User: A histidine on one of the target's strands meets the very tip of this minibinder, backbone to backbone. The target is a GNAT family acetyltransferase from Pseudomonas.

Target sequence: MPDRGRAHGSRSRALTLEHTHQRPDPGDASAEHYWLMRRSLAEPLPAVQWPAGVSPHPLTLDRAAEAHDLLIQGYCDGAGSVPDYPAWLSAFERDPEFDLSLCFLALRDDAVVGVITCWTSAFIKDLVVHPDARAGGIGFALLNHLFSQLRGPVTRPREAAVDLHVMENNLTARRLYEKSAMSYVKRFNAPVR

Starting binder: MIDFSEFTAYEQEMYLKFQEYPDDELEKEKNFKSEEERNEFLKNLVKDKIREEKYKKNGRFFV

The two are predicted to dock like this:
Amino acid sequence: MPDRGRAHGSRSRALTLEHTHQRPDPGDASAEHYWLMRRSLAEPLPAVQWPAGVSPHPLTLDRAAEAHDLLIQGYCDGAGSVPDYPAWLSAFERDPEFDLSLCFLALRDDAVVGVITCWTSAFIKDLVVHPDARAGGIGFALLNHLFSQLRGPVTRPREAAVDLHVMENNLTARRLYEKSAMSYVKRFNAPVR
Amino acid sequence: MIDFSEFTAYEQEMYLKFQEYPDDELEKEKNFKSEEERNEFLKNLVKDKIREEKYKKNGRFFV
């Protein structure tokens, strides 16, 4: 993992910002680039549609271990990362952007089959659906549930948009985000170790 | 003059910290037609810098 310190007056970080308002060609998707995708929250949102037998649940401490297990499973192929359980739990106390009220579970038969987490800056950090429950609309429902919660009453300044980062070669996730009315904003080089 | 009414306390703290070590993106704050455009740019810039810092500390955050 690269440990990049701050560059004094340097333009080196500008080299990771290549394009805006570009829709990448799926056939040429790069494993060396990722995108900032953004959805405006200014317009009214459609009602959230949950698949049959699936319901939302807040991420509460009594379900946190199950949620963390699903995150670990979801990232086992290297698409993202999550710290071990004790470190992950401590982030709720130490990271000023970590807030359980912006994190939700999808439950089916009282089993955690999906998890979405979002920072207070309206950045989606995690979105994982259990492999046995994929392609059933759970990811779309979790996203729209989060969007509706971000428009609700808050004690902090309301965010006008919600953001995420997605690898350019993750075509399945990108199709979900496009369906969720997210647009491509900026292209970045994937970090160098 | 920046308007912090749209910033969380953490974003304001990080903006002030980034001012200690300005870069080309921060210098662009003077090129906007309105206060609202400038504040939106600066808020998004602060968010990008916070995310970069978290990436360096925490590893990948792609979904």

How does the binder sit?

Advisor: Its third helix runs along the target, and its tail reaches that histidine, H165. Every structure and binding outcome here is computed, not measured.

User: The first candidate is D24Y, in binder helix 2, where D24 has no steady target contact. What's the binding verdict?

Advisor: Indifferent: no real change is predicted. The tyrosine makes no steady contact either, and the start remains the working design.

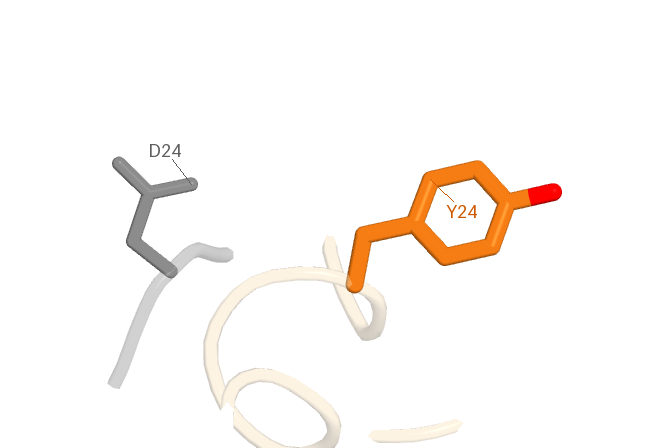
D24Y, with the old side chain gray and overlaid on the new pose, the new one orange, and no target residue (blue in other close-ups) near enough to draw. In every panel, a dashed line is a polar contact in that particular model; the text goes by what most predictions agree on, which may be fewer bonds.

User: Take E6R, K47L and D48K together. Loop residue E6 grazes target P157 and R158. In helix 3, K47 bonds to target S121 and pairs with E159, while D48 pairs with target K186. What happens to the bound state?

Advisor: It is predicted to be destabilised. The pose shifts, R6 still only grazes, L47 barely reaches S121, and K48 faces the like charge of K186. Lost salt bridges are a plausible cause, though no mutation is isolated.

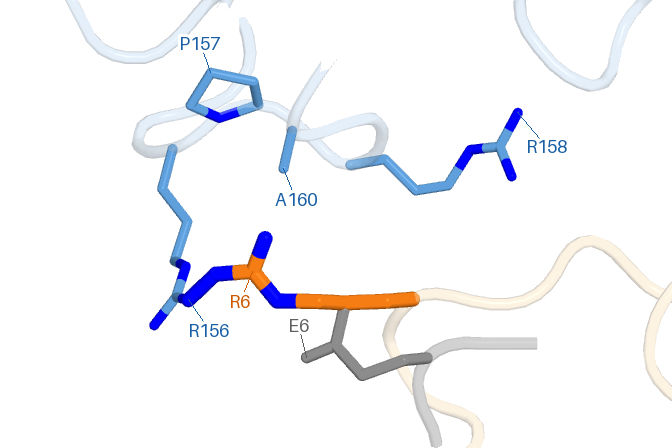
E6R beside target R156, P157, R158 and A160.

User: K43, in helix 3, forms a salt bridge with target E159. True or false: K43E would outperform the working design.

Advisor: False, it is expected to underperform. E43 has no steady contact, and binder K47 loses target S121, although binder N44 gains a hydrogen bond to target R38. The acidic E159 probably favors a positive partner.

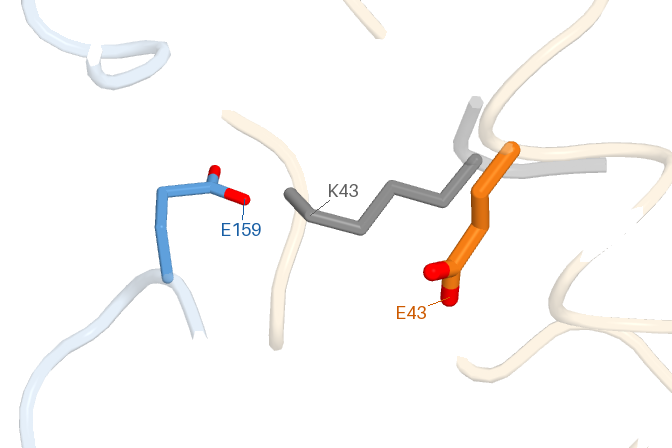
K43E beside target E159.

User: What's the verdict on Y21T? Y21, in helix 2, has no steady hold on the target.

Advisor: Unfavorable: weaker predicted binding. T21 has none either, but binder Y10 comes off target P96 and E97. The effect may be indirect, through the binder's own packing.

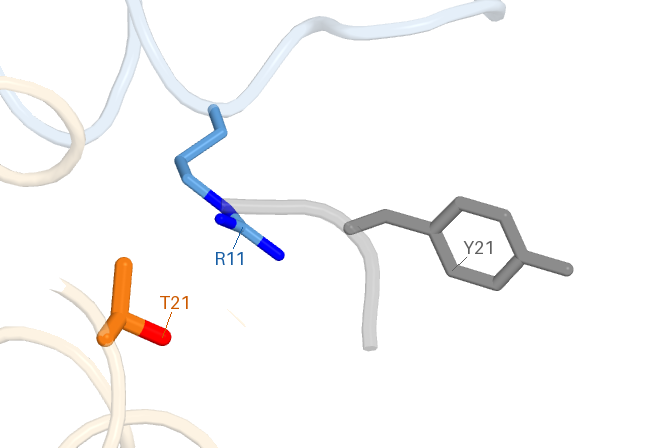
Y21T near target R11, with the old binder overlaid on the new pose.

User: R51, in helix 3, packs against target F123 and forms a salt bridge with D163, close to the positive R38. How does R51F affect the bound state?

Advisor: It is strongly destabilised in the prediction. The ring packs against target W119, F123 and H165, but the D163 bridge goes, the pose moves, and binder K47 loses target E159. Aromatic packing apparently cannot replace that charge pairing.

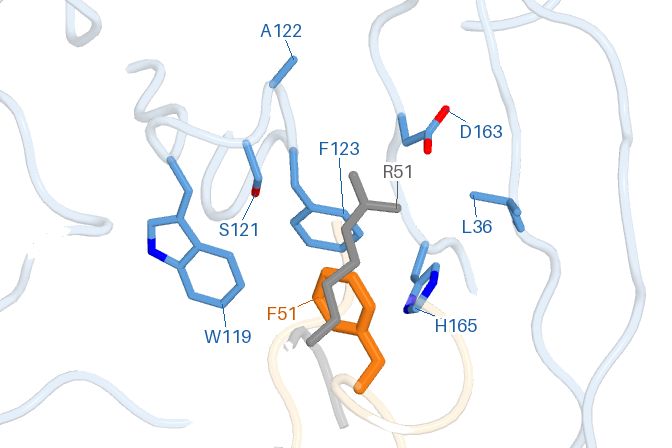
R51F among target W119, F123, D163 and H165.

User: I50, in helix 3, grazes target E97. In the tail, F61 rests on target K125, and F62 on Y34, H165 and M167. Would I50T with F61M and F62M outperform the working design?

Advisor: No, it is predicted to underperform. T50 and M61 keep the same partners, while M62 touches target H165 and V166 but leaves Y34 and M167. The pose shifts and binder K47 loses target S121. Flexible methionines may fit less snugly than rings, but the three mutations can't be separated.

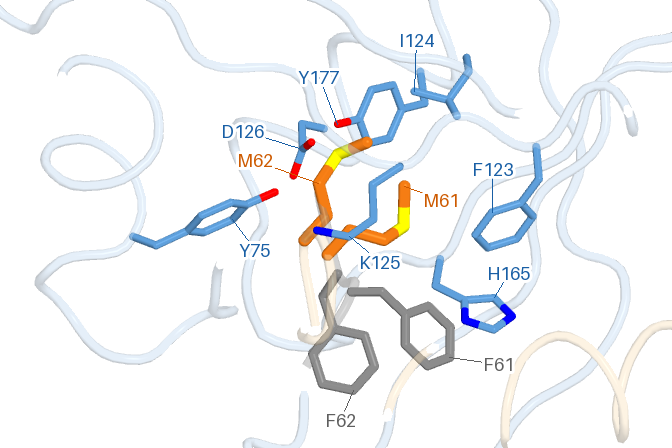
F61M and F62M near target F123, K125, D126 and H165.

User: What about D48E, Y55M and R60K? In helix 3, D48 pairs with target K186 and Y55 lies on target P191. The backbone of tail residue R60 bonds to target S81.

Advisor: Favorable: stronger binding is predicted, and this becomes the working design. E48 keeps the K186 bridge, M55 packs against target H165, and K60 against P191. These conservative swaps may improve the fit, but none can take individual credit.

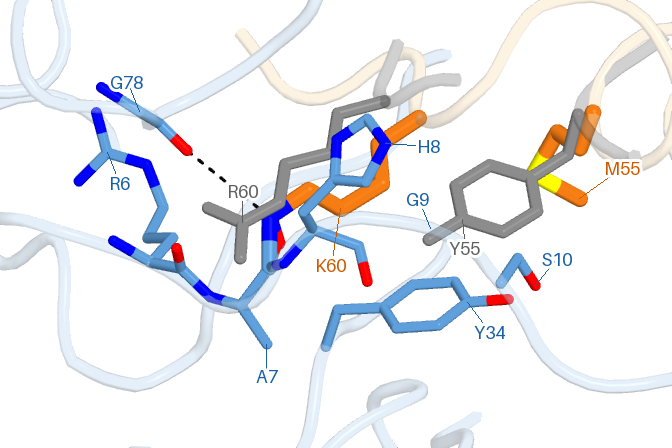
R60K and Y55M with target residues including S10, Y34 and G78.

User: N44, in helix 3, has no steady partner on the target. What does N44D do to the bound state?

Advisor: The prediction has it stabilised, so D44 joins the working design. It forms a salt bridge with target R38. As the pose shifts, binder E48 trades target K186 for a hydrogen bond to H165, which binder R51 now packs against too. The acid probably helps by offsetting R38, which lies near the binder's positive K47 and R51.

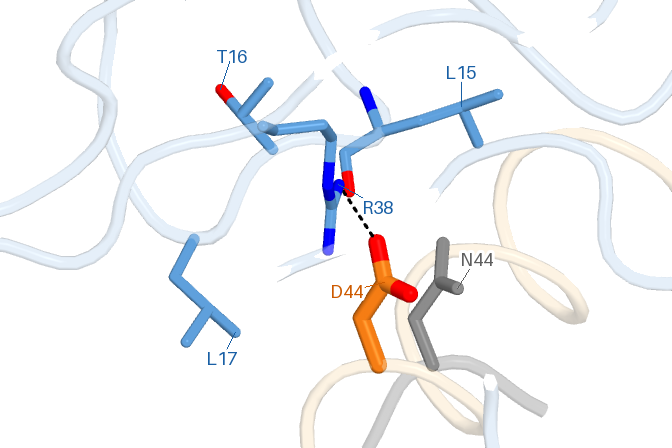
N44D beside target R38, L15, T16 and L17.

User: Y10, in helix 1, packs against target P96 and E97, while D23 in helix 2 has no steady contact. The terminal V63 nestles among target D126, L127, L164 and Y177. True or false: Y10F, D23L and V63A together would do better.

Advisor: False, the model has them underperforming. F10 keeps its partners and L23 finds none. A63 retains backbone bonds to target H165 and Y177 but packs only against L164, and the pose shifts. The smaller terminal side chain is a suspect, unproven here.

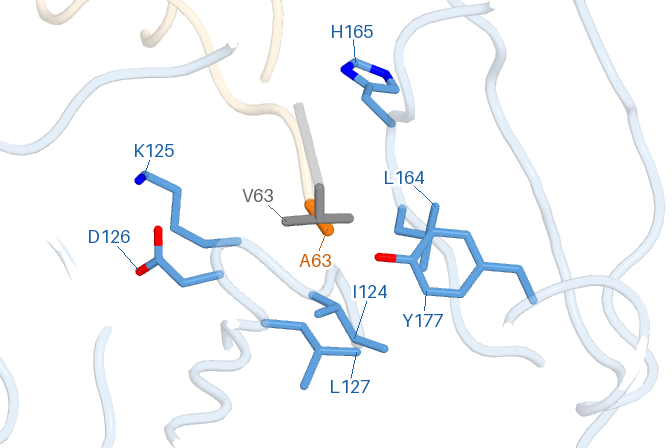
V63A among target D126, L127, L164, H165 and Y177.

User: What's the verdict on V63A with Y15F and G59Q? Y15, in helix 1, has no steady contact, and G59, in the tail, brushes target S81.

Advisor: Very unfavorable: much weaker binding is predicted. No reliable binding arrangement emerges, so there are no new contacts to interpret.

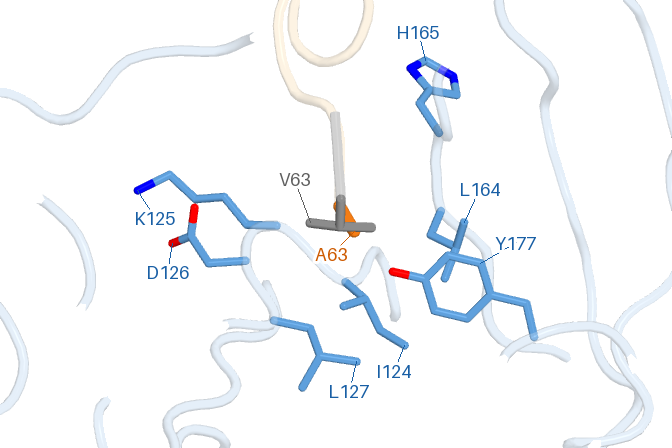
V63A with target I124 to L127, L164, H165 and Y177.

User: And the bound state with V63A, N39T and F41K? In helix 3, N39 has no steady contact and F41 skims target L15, T16 and L17.

Advisor: It is modelled as destabilised. Neither T39 nor K41 holds the target, and A63 again packs only against L164. In the shifted pose, binder E48 loses target H165 and F188. Any of the three mutations could contribute.

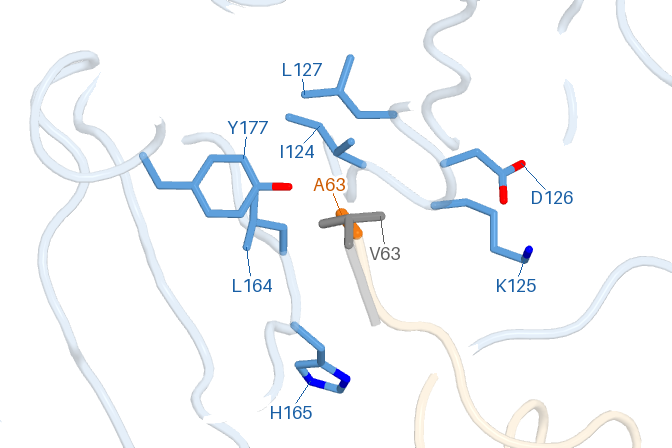
V63A near target L127, L164 and Y177.

User: Would V63A alone, changing the residue that packs against target D126, L127, L164 and Y177, beat the working design?

Advisor: No, it is expected to underperform. The backbone bonds to H165 and Y177 survive, but of the packing only L164 remains. The pose shifts, and binder R51 and N58 lose target H165 and S81 respectively. Valine's branched side chain likely fills a space that alanine cannot.

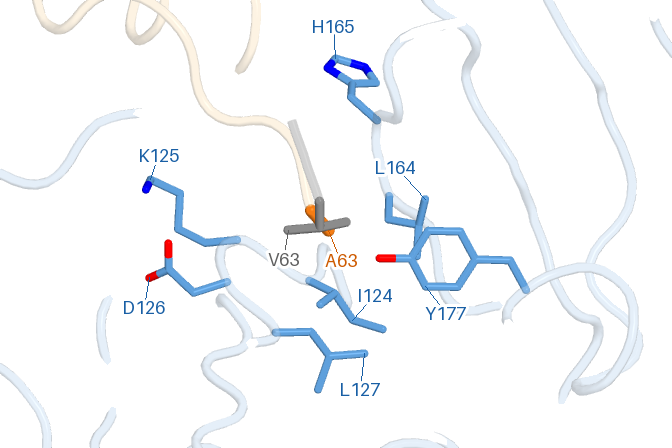
V63A beside target D126, L127, L164 and H165.

User: What's the verdict on G59Q alone, where the glycine just brushes target S81?

Advisor: Unfavorable, with weaker binding predicted. Q59 also only brushes S81. The pose moves, bringing binder F61 onto target H165 while binder E48 loses H165 and F188. Glycine may allow a backbone turn that positions the tail.

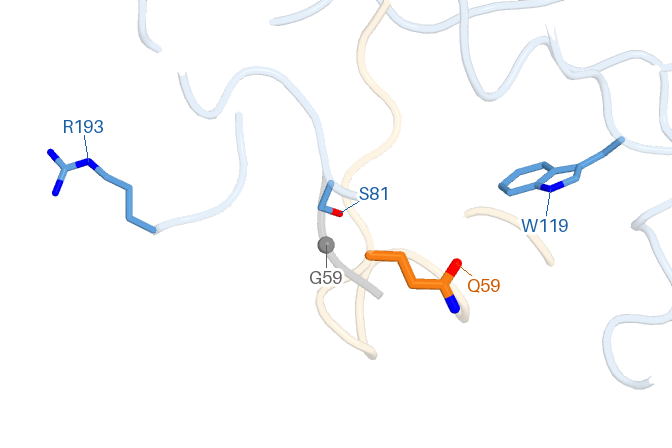
G59Q near target S81, W119 and R193.

User: I50, in helix 3, only just reaches target E97. How would you characterise the impact of I50F on the bound state?

Advisor: The model shows it greatly destabilised. F50 packs against E97, but the pose shifts and binder K43 loses its bridge to target E159. The bulky ring may push the helix out of place.

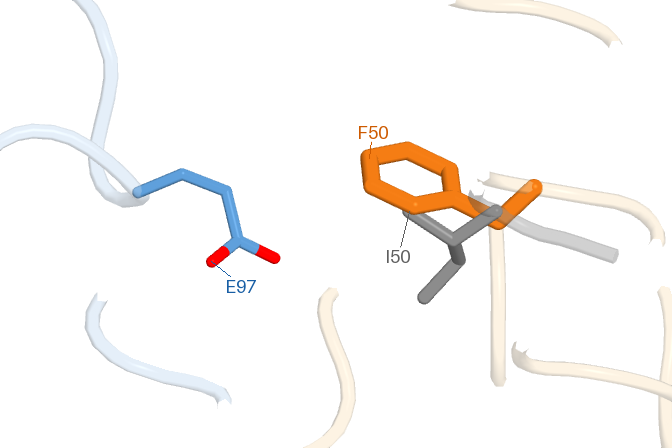
I50F beside target E97.

User: Combine Y10F and V63A, whose original contacts we've covered, with E11Q. E11, in helix 1, sits near the like charges of target E97 and E159. True or false: this outperforms the working design.

Advisor: False, it is predicted to fall short. Q11 hydrogen-bonds to E159, F10 keeps its packing, and A63 again packs only against L164. The pose shifts, and binder E48 and R51 lose target H165. Any benefit from easing repulsion may be masked by V63A.

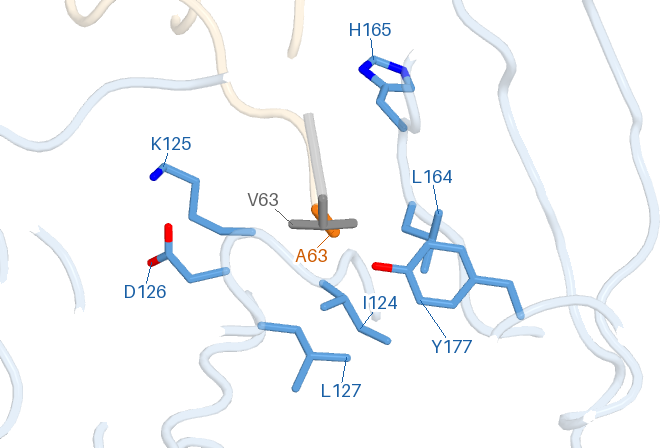
V63A with target K125, D126, L164 and Y177.

User: What's the verdict on E11D, E40D and K60R? E11 is near those same acids, E40 in helix 3 bonds to the backbone of target R11, and K60 now bonds to target G78 and S81.

Advisor: Strongly unfavorable: far weaker predicted binding. D11 stays near target E97, D40 loses its contact, and R60 bonds to the backbone of target P191 instead. The pose shifts, and binder M55 leaves P191. Aspartate may be too short at position 40, but the causes are entangled, and arginine at 60 did bond to S81 in the starting design.

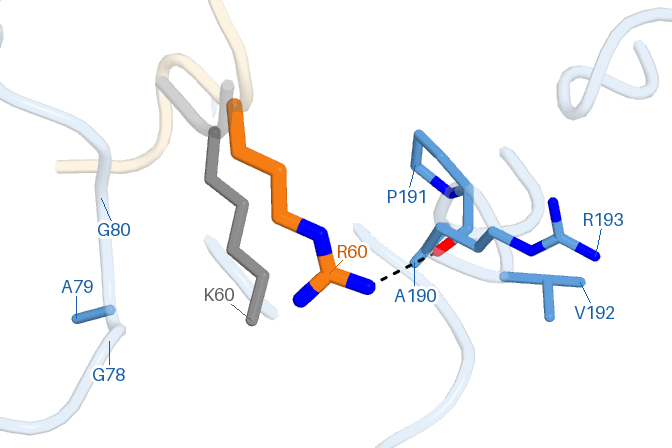
K60R near target G78, A79, G80, P191 and R193.

User: Which design comes out best?

Advisor: The one carrying N44D, D48E, Y55M and R60K. Its modelled interface is confident, and it is predicted to bind far better than the start.

Its sequence: MIDFSEFTAYEQEMYLKFQEYPDDELEKEKNFKSEEERNEFLKDLVKEKIREEKMKKNGKFFV

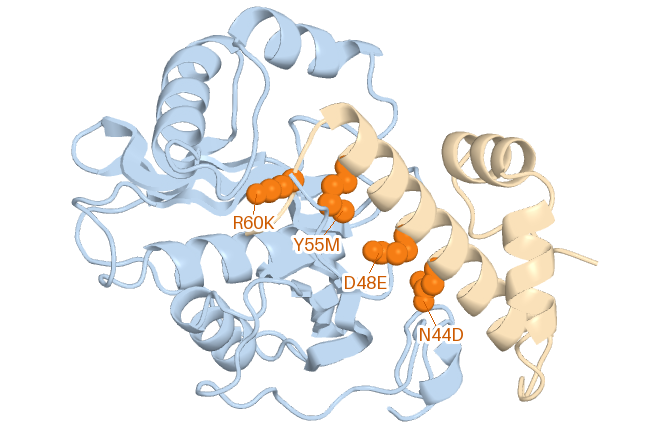
The final complex, with the target pale blue, the binder pale orange and the changed side chains as orange spheres.

User: So what does this target want from a binder?

Advisor: The predictions favor matched charges along binder helix 3: lysines at 43 and 47 for target E159, arginine at 51 for D163, and aspartate at 44 for R38. Glutamate at 48, methionine at 55 and lysine at 60 are supported only as a set. Binder K54 pairs with target D95 and E97, though it is never varied.

In the binder's tail, they favor glycine at 59 and valine at 63, against target L127, L164 and Y177, and more tentatively phenylalanines at 61 and 62. They count against reversing the charge at 43, putting phenylalanine at 50 or 51, shrinking 63 to alanine, and assuming that a residue without target contacts, such as binder Y21, is free to change.